# Editing a minibinder against the methyltransferase RsmD

The starting design was a 63-residue, two-helix minibinder against RsmD, a 16S rRNA guanine methyltransferase from a Deltaproteobacteria bacterium.

Target sequence: MKVRAGRFKGARLKMLSGRKIRPLTSRVKASVFDILPVNLQNQMVLDLFAGTGSFGIEALSRGADFVLFVDQSRKAGELIKANLRKLGCYAQAEVMEKKVSVALNQLSMEGMKFDLVFIDPPFDRELMGRTLEQLSRSRILAQDAVVVARTSAREKTQDRYGLLIRKDLRKYGDSVVSFYVQRFGEEIEEKGE

Starting binder: MLDAPNLGARMQRLFKKLQELKDELREKKRNGGSKDDIKFLERQIKIAIELMEKVAKRWERQQ

Predicted complex (target, then binder):
């Protein structure tokens, strides 16, 4: 997996051995970053289910100030740190080797705010919906935050999770990428059925 | 005026990262780490300090 643009353009990232590599990740990443602002200066980024850290590292390459990577796998965490050291941007990142649900709760309790969130769970049922629901309630999204969510085409996601509103949806073979934006200024009471 | 509610959490996390880098550097120097490892950590510490300064300056402008 290569970094596509920015200060690390062309750098090759180390990949997880023996893990399922999702086809089209490079193509999806290219398309996502074509839609996002060209310059991510001043952005605090959260990369959930980070894997190799490809999305978060691309964001750093394009000027993001800081990326927090979350993956429960120790092997993924070690790989992300190795890639960050190779690129010389280790100071601009933190790796949380925790379940995403645990990390989101901790970040919420700390009052942390993010401008851009990537969510790319394994194509394994129902993680996306639960993650979006928890994220929508966590108060860790800055004003005008963007959430980029990748799922299989077979997974269903809602147009709205609390204050998060889907503004765009793109299909890439068996993958779907949704762009959610936080609706500013409103508390939402959630009522499950 | 009121604000600056969320910069505290960002600065605290950046400061935590800076302290971790400083601790790592001390450990490398104590244990005879390579000069390349030490220079790498010194550069990372400089980057962390510059980032904290950038975030602080942005916050002051928003006030």
């Amino acid at each position: 997996m290569k970094v596509r643009a920015g200060r690390f353009k062309g750098a090759r990232l180390k990949m997880l051995s023996g893990r399922k590599i999702r086809p089209l990740t490079s193509r999806v990443k290219a398309s996502v970053f074509d839609i996002l602002p060209v310059n991510l200066q001043n952005q605090m980024v959260l990369d959930l289910f980070a894997g190799t850290g490809s999305f978060g590292i691309e964001a750093l390459s394009r000027g993001a100030d800081f990326v927090l990577f979350v993956d429960q796998s120790r092997k993924a965490g070690e790989l992300i740190k190795a890639n960050l050291r190779k690129l010389g941007c280790y100071a601009q990142a933190e790796v949380m080797e925790k379940k995403v649900s645990v990390a989101l709760n901790q970040l919420s309790m700390e009052g942390m705010k993010f401008d851009l969130v990537f969510i790319d769970p394994p194509f394994d049922r129902e993680l996306m919906g639960r993650t979006l629901e928890q994220l929508s309630r966590s108060r860790i999204l800055a004003q005008d935050a963007v959430v980029v969510a990748r799922t299989s085409a077979r997974e269903k996601t809602q147009d709205r999770y609390g204050l998060l509103i889907r503004k765009d949806l793109r299909k890439y073979g068996d993958s779907v990428v949704s762009f959610y934006v936080q609706r500013f200024g409103e508390e939402i009471e959630e009522k499950g059925e | 005026m009121l604000d600056a509610p969320n910069l505290g959490a960002r600065m605290q996390r950046l400061f935590k990262k800076l302290q971790e880098l400083k601790d790592e550097l001390r450990e490398k120097k104590r244990n005879g780490g390579s000069k390349d490892d030490i220079k790498f950590l010194e550069r990372q510490i400089k980057i962390a300090i510059e980032l904290m300064e950038k975030v602080a300056k942005r916050w002051e402008r928003q006030q």

Helix 1 ran from the target's Met44, Met112 and Lys113, across its Phe66 and Glu94, to its Tyr90 and Arg85. Helix 2 returned along the target's Gly88–Gln92 loop toward its Asp65 and Asn42. All structures and outcomes here come from computed predictions, not from measurements.

Each design was compared with the best so far, called the reference.

## Design 1

Our model estimated that Asn6 to Ala, Arg10 to Gln and Leu14 to Ile together boosted binding. In helix 1, Ala6 still touched target Lys113 and Ile14 target Phe66. Gln10 stayed against target Met44 but gave up arginine's links to target Met112, Lys113 and Asp115.

Meanwhile, the binder's Met1 gained backbone hydrogen bonds to target Asp115 and Gln143, and its Leu2 reached target Met44. Shorter side chains may have let the N-terminus settle. This became the reference.

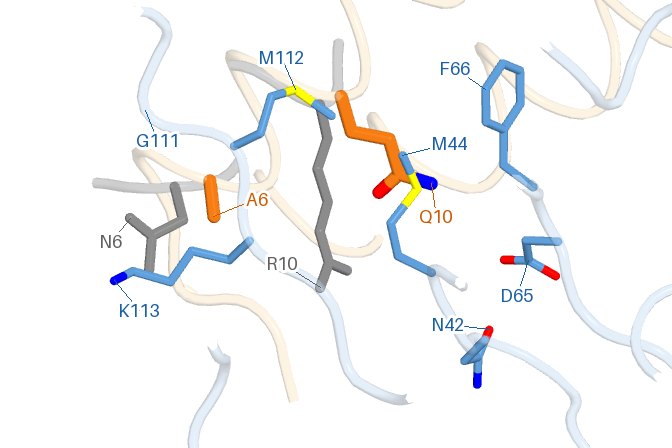
Arg10 to Gln and Asn6 to Ala near target Met44, Met112 and Lys113, with old side chains gray, new ones orange and target residues blue. Each close-up shows one of several predicted models, with close polar atoms joined by dashes; the description keeps to bonds found in a majority of the models.

## Design 2

When it came to Gln10 to Val and Arg13 to His, predicted binding got better. Val10 lay against both Met44 and Met112 of the target, a plausible match of nonpolar side chains. His13 replaced arginine's salt bridges to target Glu94 and Glu110 with hydrogen bonds. Either edit could have driven the gain, and both were carried into the new reference.

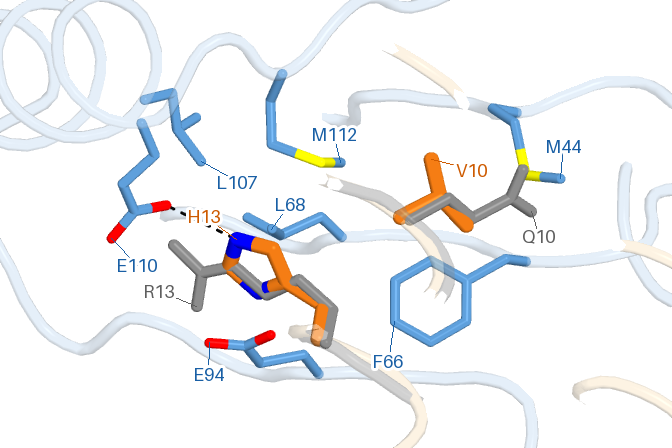
Arg13 to His and Gln10 to Val, with target Met44, Glu94, Glu110 and Met112.

## Design 3

With Lys17 to Pro, Phe40 to Leu and Leu41 to Ile, the complex was predicted to be far less stable. Lys17 had hydrogen-bonded to target Tyr90 and the Ala93 backbone. Proline could do neither and probably strained helix 1. In helix 2, both edited positions lost touch with target Arg85. The reference stayed.

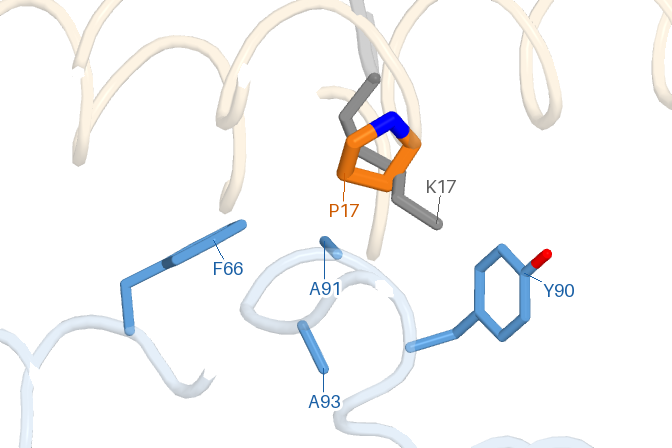
Lys17 to Pro beside target Phe66, Tyr90, Ala91 and Ala93.

## Design 4

Computed for Leu2 to Val, Glu24 to Asp and Gln44 to Tyr: much weaker binding. The variant could not be placed reliably, so its contacts were unknown. Aspartate may have been too short for Glu24's salt bridge to target Arg85, or tyrosine too bulky where Gln44 had bonded to the target's Gly88–Ala91 backbone. The edits were dropped.

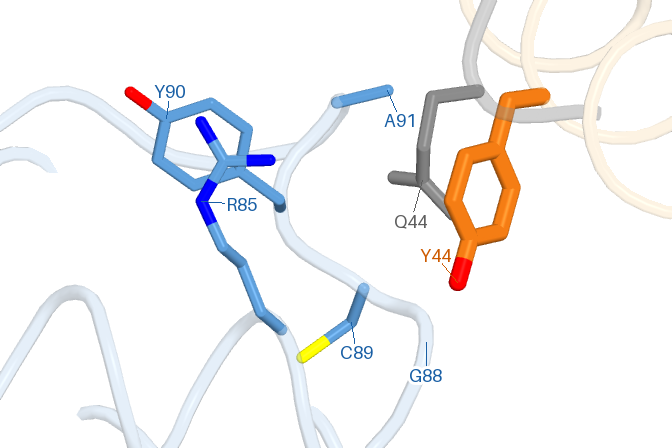
Gln44 to Tyr, with target Arg85, Gly88, Tyr90 and Ala91.

## Design 5

The variant with Ala6 to Asn, Lys16 to Asn and Arg61 to Ala was predicted to bind the target worse. Asn6 only grazed target Gly111 and Lys113, and the binder's Met1 and Leu2 lost contacts with target Asp115, Met44 and Lys113. Lys16 and Arg61 had made little or no contact, though asparagine's poor helix propensity may have mattered. The reference held.

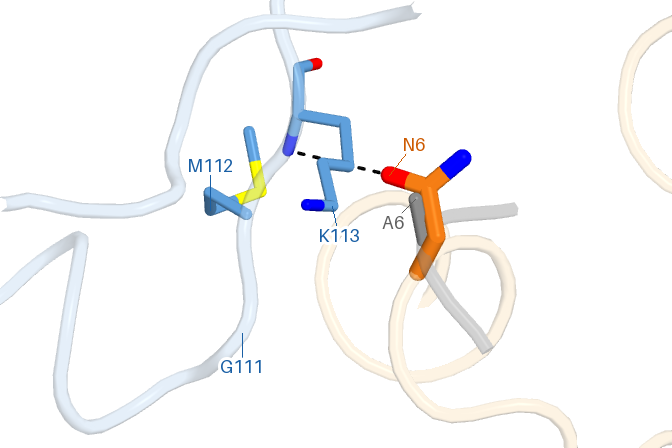
Ala6 to Asn near target Gly111, Met112 and Lys113.

## Design 6

Our model estimated that Leu21 to Phe, Glu24 to Ser and Ile47 to Thr diminished binding. Phe21 still rested against target Tyr90 and Ala91, and Thr47 against target Ala91 and Gln92. Short, uncharged Ser24 lost the salt bridge to target Arg85, a likely cost. None of this was kept.

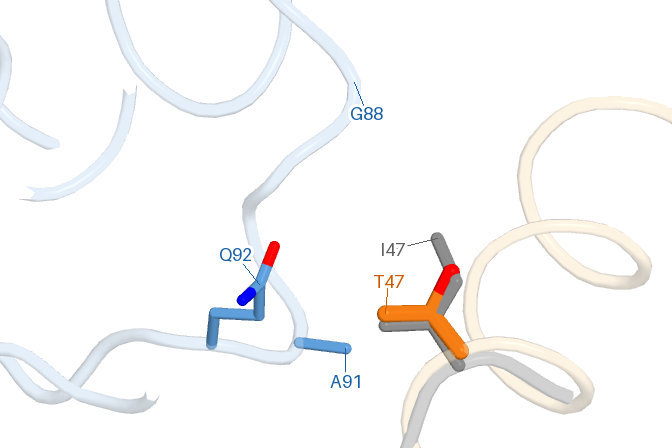
Ile47 to Thr beside target Gly88, Ala91 and Gln92.

## Design 7

For Leu2 to Phe, His13 to Phe and Ile14 to Ala, predicted binding got much worse. Phe13 reached the target's nonpolar Phe66, Leu68, Met96 and Leu107 but could not hydrogen-bond to its glutamates. Ala14 fell short of target Phe66, and Phe2 came away from the surface. The new packing apparently did not cover those losses, and the reference remained.

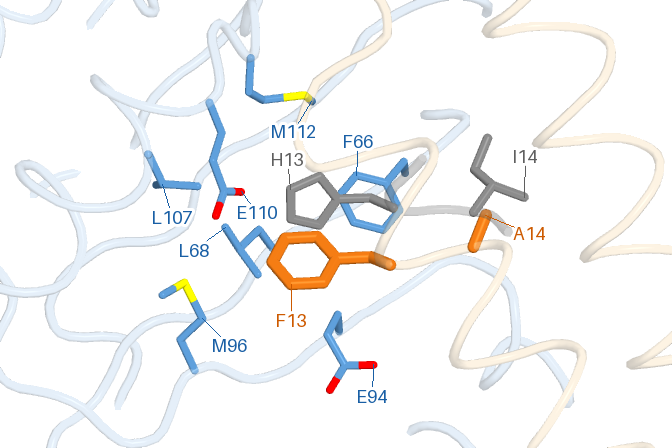
His13 to Phe and Ile14 to Ala among target Phe66, Leu68, Glu94 and Glu110.

## Design 8

Once the binder acquired Lys16 to Pro and Ala48 to Leu, the modelled complex was far less stable. Leu48 made fuller contact with target Ala91, but the binder's Leu21 lost that residue and its Lys17 lost the bond to target Tyr90. Position 16 had hardly met the target, so any harm from proline likely came through distorting helix 1. Both edits were discarded.

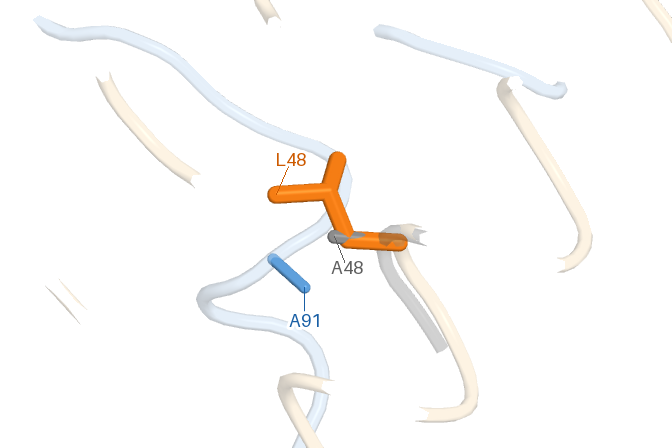
Ala48 to Leu next to target Ala91.

## Design 9

Computed for Ala9 to Asn, Glu20 to Arg and Leu51 to Ala: much weaker binding. Asn9 left target Met112 for a hydrogen bond to the Gly111 backbone. Arg20 traded a hydrogen bond with target Tyr90 for a salt bridge with Glu94, and Ala51 lost target Asp65. The binder's His13 also lost its glutamate bonds, suggesting that the new polar contacts displaced useful ones. The reference stood.

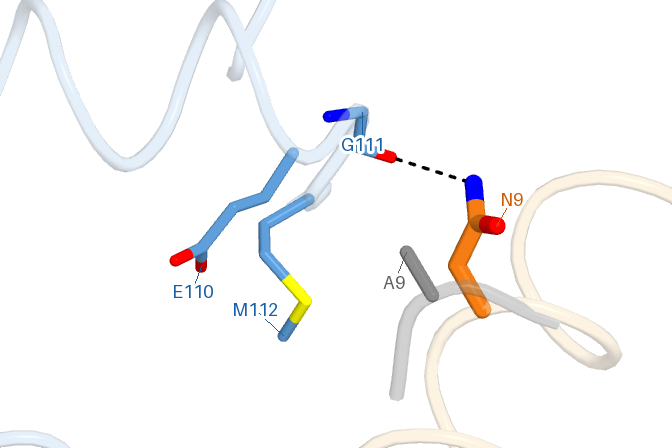
Ala9 to Asn near target Glu110, Gly111 and Met112.

## Design 10

The Glu20 to Ala, Arg58 to Tyr variant was expected to bind the target less well. Ala20 could not keep the hydrogen bond to target Tyr90. In helix 2, Tyr58 exchanged arginine's bond to the target's Asn42 backbone for bonds to its Asn42 and Asp65 side chains. These evidently did not rescue the pair, which was dropped.

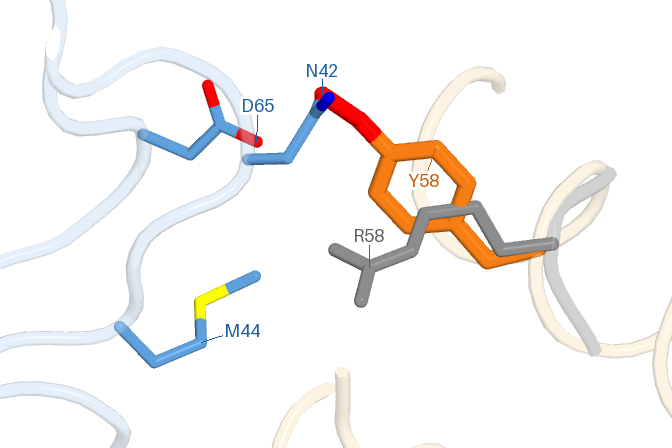
Arg58 to Tyr, with target Asn42, Met44 and Asp65.

## Design 11

Our model estimated that Met1 to Ala and His13 to Trp greatly diminished binding. Trp13 spread over target Phe66 and Leu68 but, like phenylalanine, lost the bonds to target Glu94 and Glu110. Ala1 no longer held target Asp115 and Gln143. Those had been backbone bonds, so the N-terminus had probably shifted. The reference was unchanged.

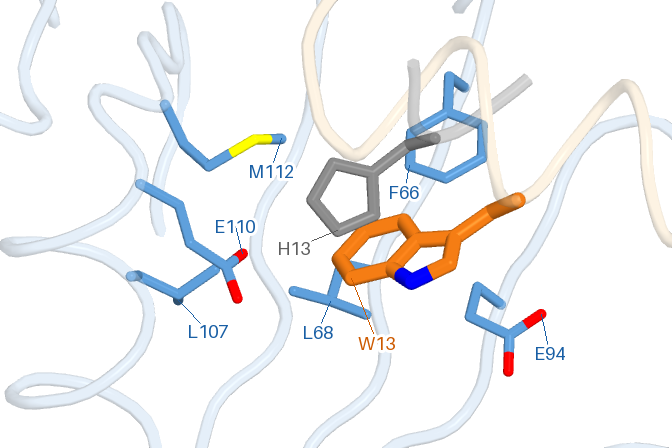
His13 to Trp among target Phe66, Leu68, Glu94 and Glu110.

## Design 12

With Leu2 to Asp, Leu21 to Ala and Ile47 to Thr, predicted binding got far worse, and the model found no trustworthy placement. All three edits removed nonpolar bulk, which had covered target Met44 at one end and target Tyr90, Ala91 and Gln92 at the other. Asp2 may also have been repelled by target Asp115. The variant was set aside.

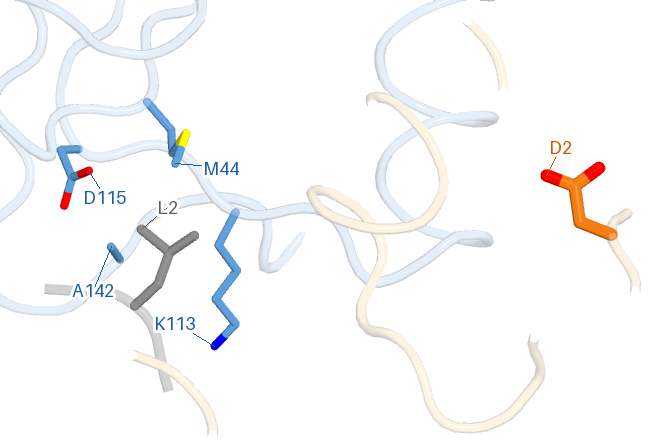
Leu2 to Asp, laid onto the reference's pose, near target Met44, Lys113 and Asp115.

## Design 13

Given Phe40 to Gln and Gln44 to Leu, the complex was predicted to be about as stable as before. Gln40 hydrogen-bonded to the backbone of target Arg85, where phenylalanine had simply leaned. Leu44 gave up hydrogen bonds to target Gly88, Tyr90 and Ala91 but nestled against them. These helix 2 trades may have balanced out, and the reference stayed.

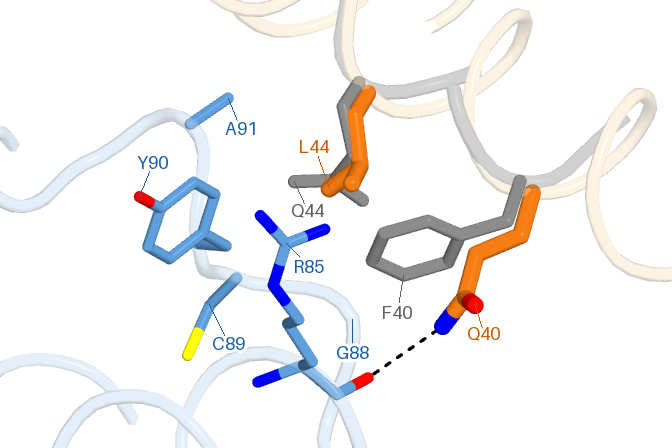
Gln44 to Leu and Phe40 to Gln, with target Arg85, Gly88, Tyr90 and Ala91.

## Design 14

Computed for Asp3 to Asn and Pro5 to Ala: weaker binding. Neutral Asn3 lost the salt bridge to target Lys113, while Ala5 brushed target Gly111 much as proline had. The missing charge was a likely cause, although proline may also have helped start helix 1. Neither edit was retained.

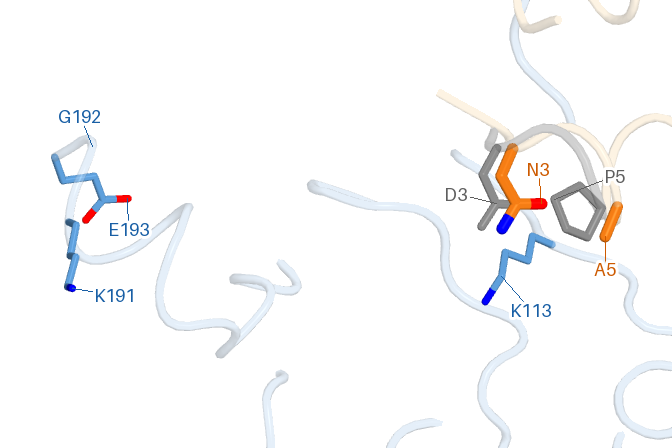
Asp3 to Asn and Pro5 to Ala near target Lys113.

## Design 15

The variant with Ala6 to Asn, Val10 to Gln and Lys16 to Asn was predicted to bind more weakly. Gln10 kept both target methionines and added a bond to the Lys113 backbone, but neither asparagine held the target. As in design 5, which shared those asparagines, the binder's Met1 and Leu2 lost contacts. The reference held.

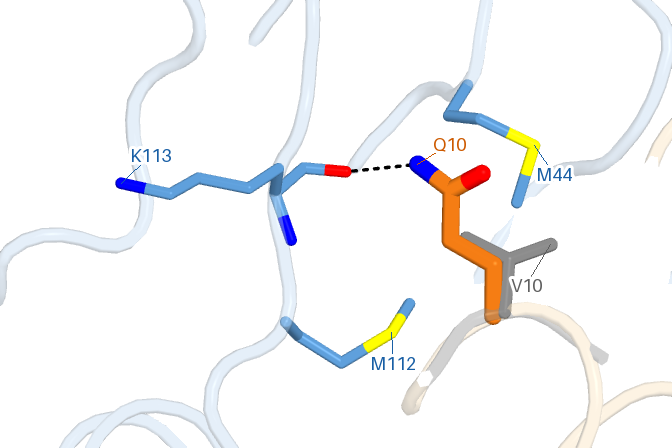
Val10 to Gln beside target Met44, Met112 and Lys113.

## Design 16

Our model estimated that Leu2 to Gln and Arg58 to Ser diminished binding. Gln2 hydrogen-bonded to target Lys113 and Asp115 but left Met44, and Ser58 no longer reached target Asn42. Exposed hydrogen bonds compete with water, so they may have been poor payment for leucine's nonpolar contact. The edits were dropped.

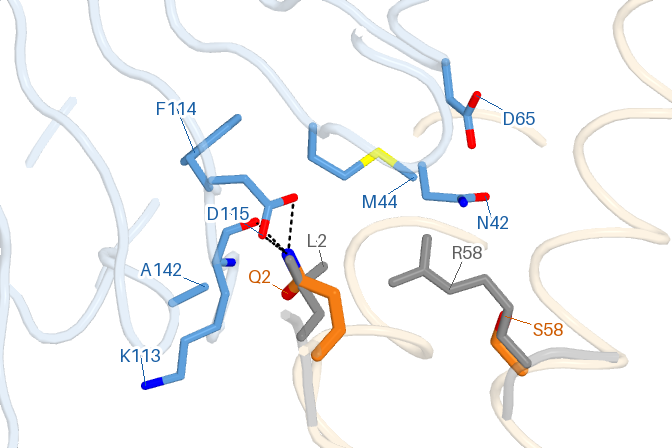
Leu2 to Gln and Arg58 to Ser, with target Asn42, Met44, Lys113 and Asp115.

## Design 17

When it came to Leu2 to Phe, Lys17 to Pro and Phe40 to Tyr, predicted binding got much worse. Tyr40 added a bond to the target's Arg85 backbone, but Phe2 missed target Met44. Pro17 again lost the bonds to target Tyr90 and Ala93 and probably disrupted the helix. The reference remained.

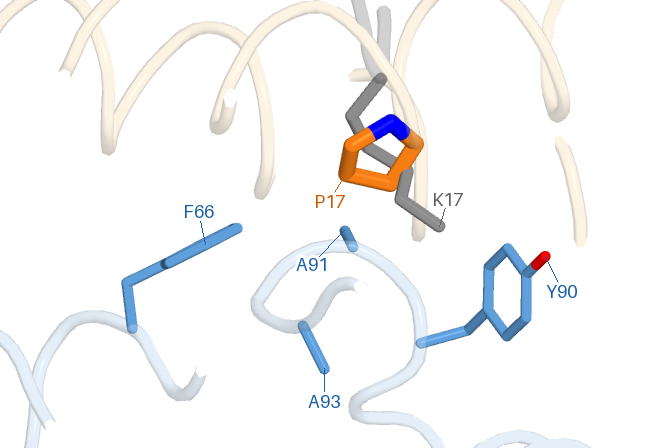
Lys17 to Pro near target Tyr90, Ala91 and Ala93.

## The best design and what the target wants

Design 2 was best overall, with a confidently modelled interface and far better predicted binding than the start. It carried Asn6 to Ala, Arg10 to Val, Arg13 to His and Leu14 to Ile.

Final binder: MLDAPALGAVMQHIFKKLQELKDELREKKRNGGSKDDIKFLERQIKIAIELMEKVAKRWERQQ

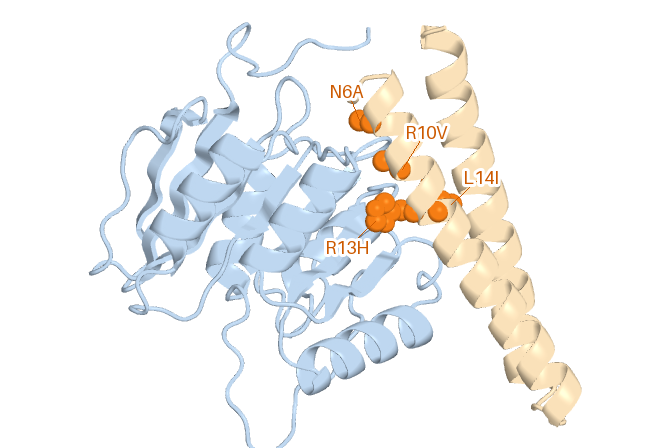
The final complex, with the target pale blue, the binder pale orange and side chains that differ from the start as orange spheres.

Edits always came in groups, so these preferences are inferences. The predictions favored a settled binder N-terminus, with Met1 against target Asp115 and Gln143, Leu2 on target Met44 and Asp3 paired with target Lys113. Along helix 1 they favored compact nonpolar residues: Ala6, Ala9 and Val10 over the target's Met44, Met112 and Lys113, and Ile14 on its Phe66.

They also favored polar partners: His13 for target Glu94 and Glu110, Lys17 and Glu20 for target Tyr90, Glu24 for target Arg85, and Arg58 for target Asn42. Binder Leu21, Ile47 and Leu51 supplied nonpolar bulk, while positions 40 and 44 tolerated a joint exchange of polar and nonpolar roles.

The predictions argued against proline in the middle of helix 1, large nonpolar aromatics at position 13, replacing Leu2, and removing the binder's charges opposite target Arg85 and Lys113.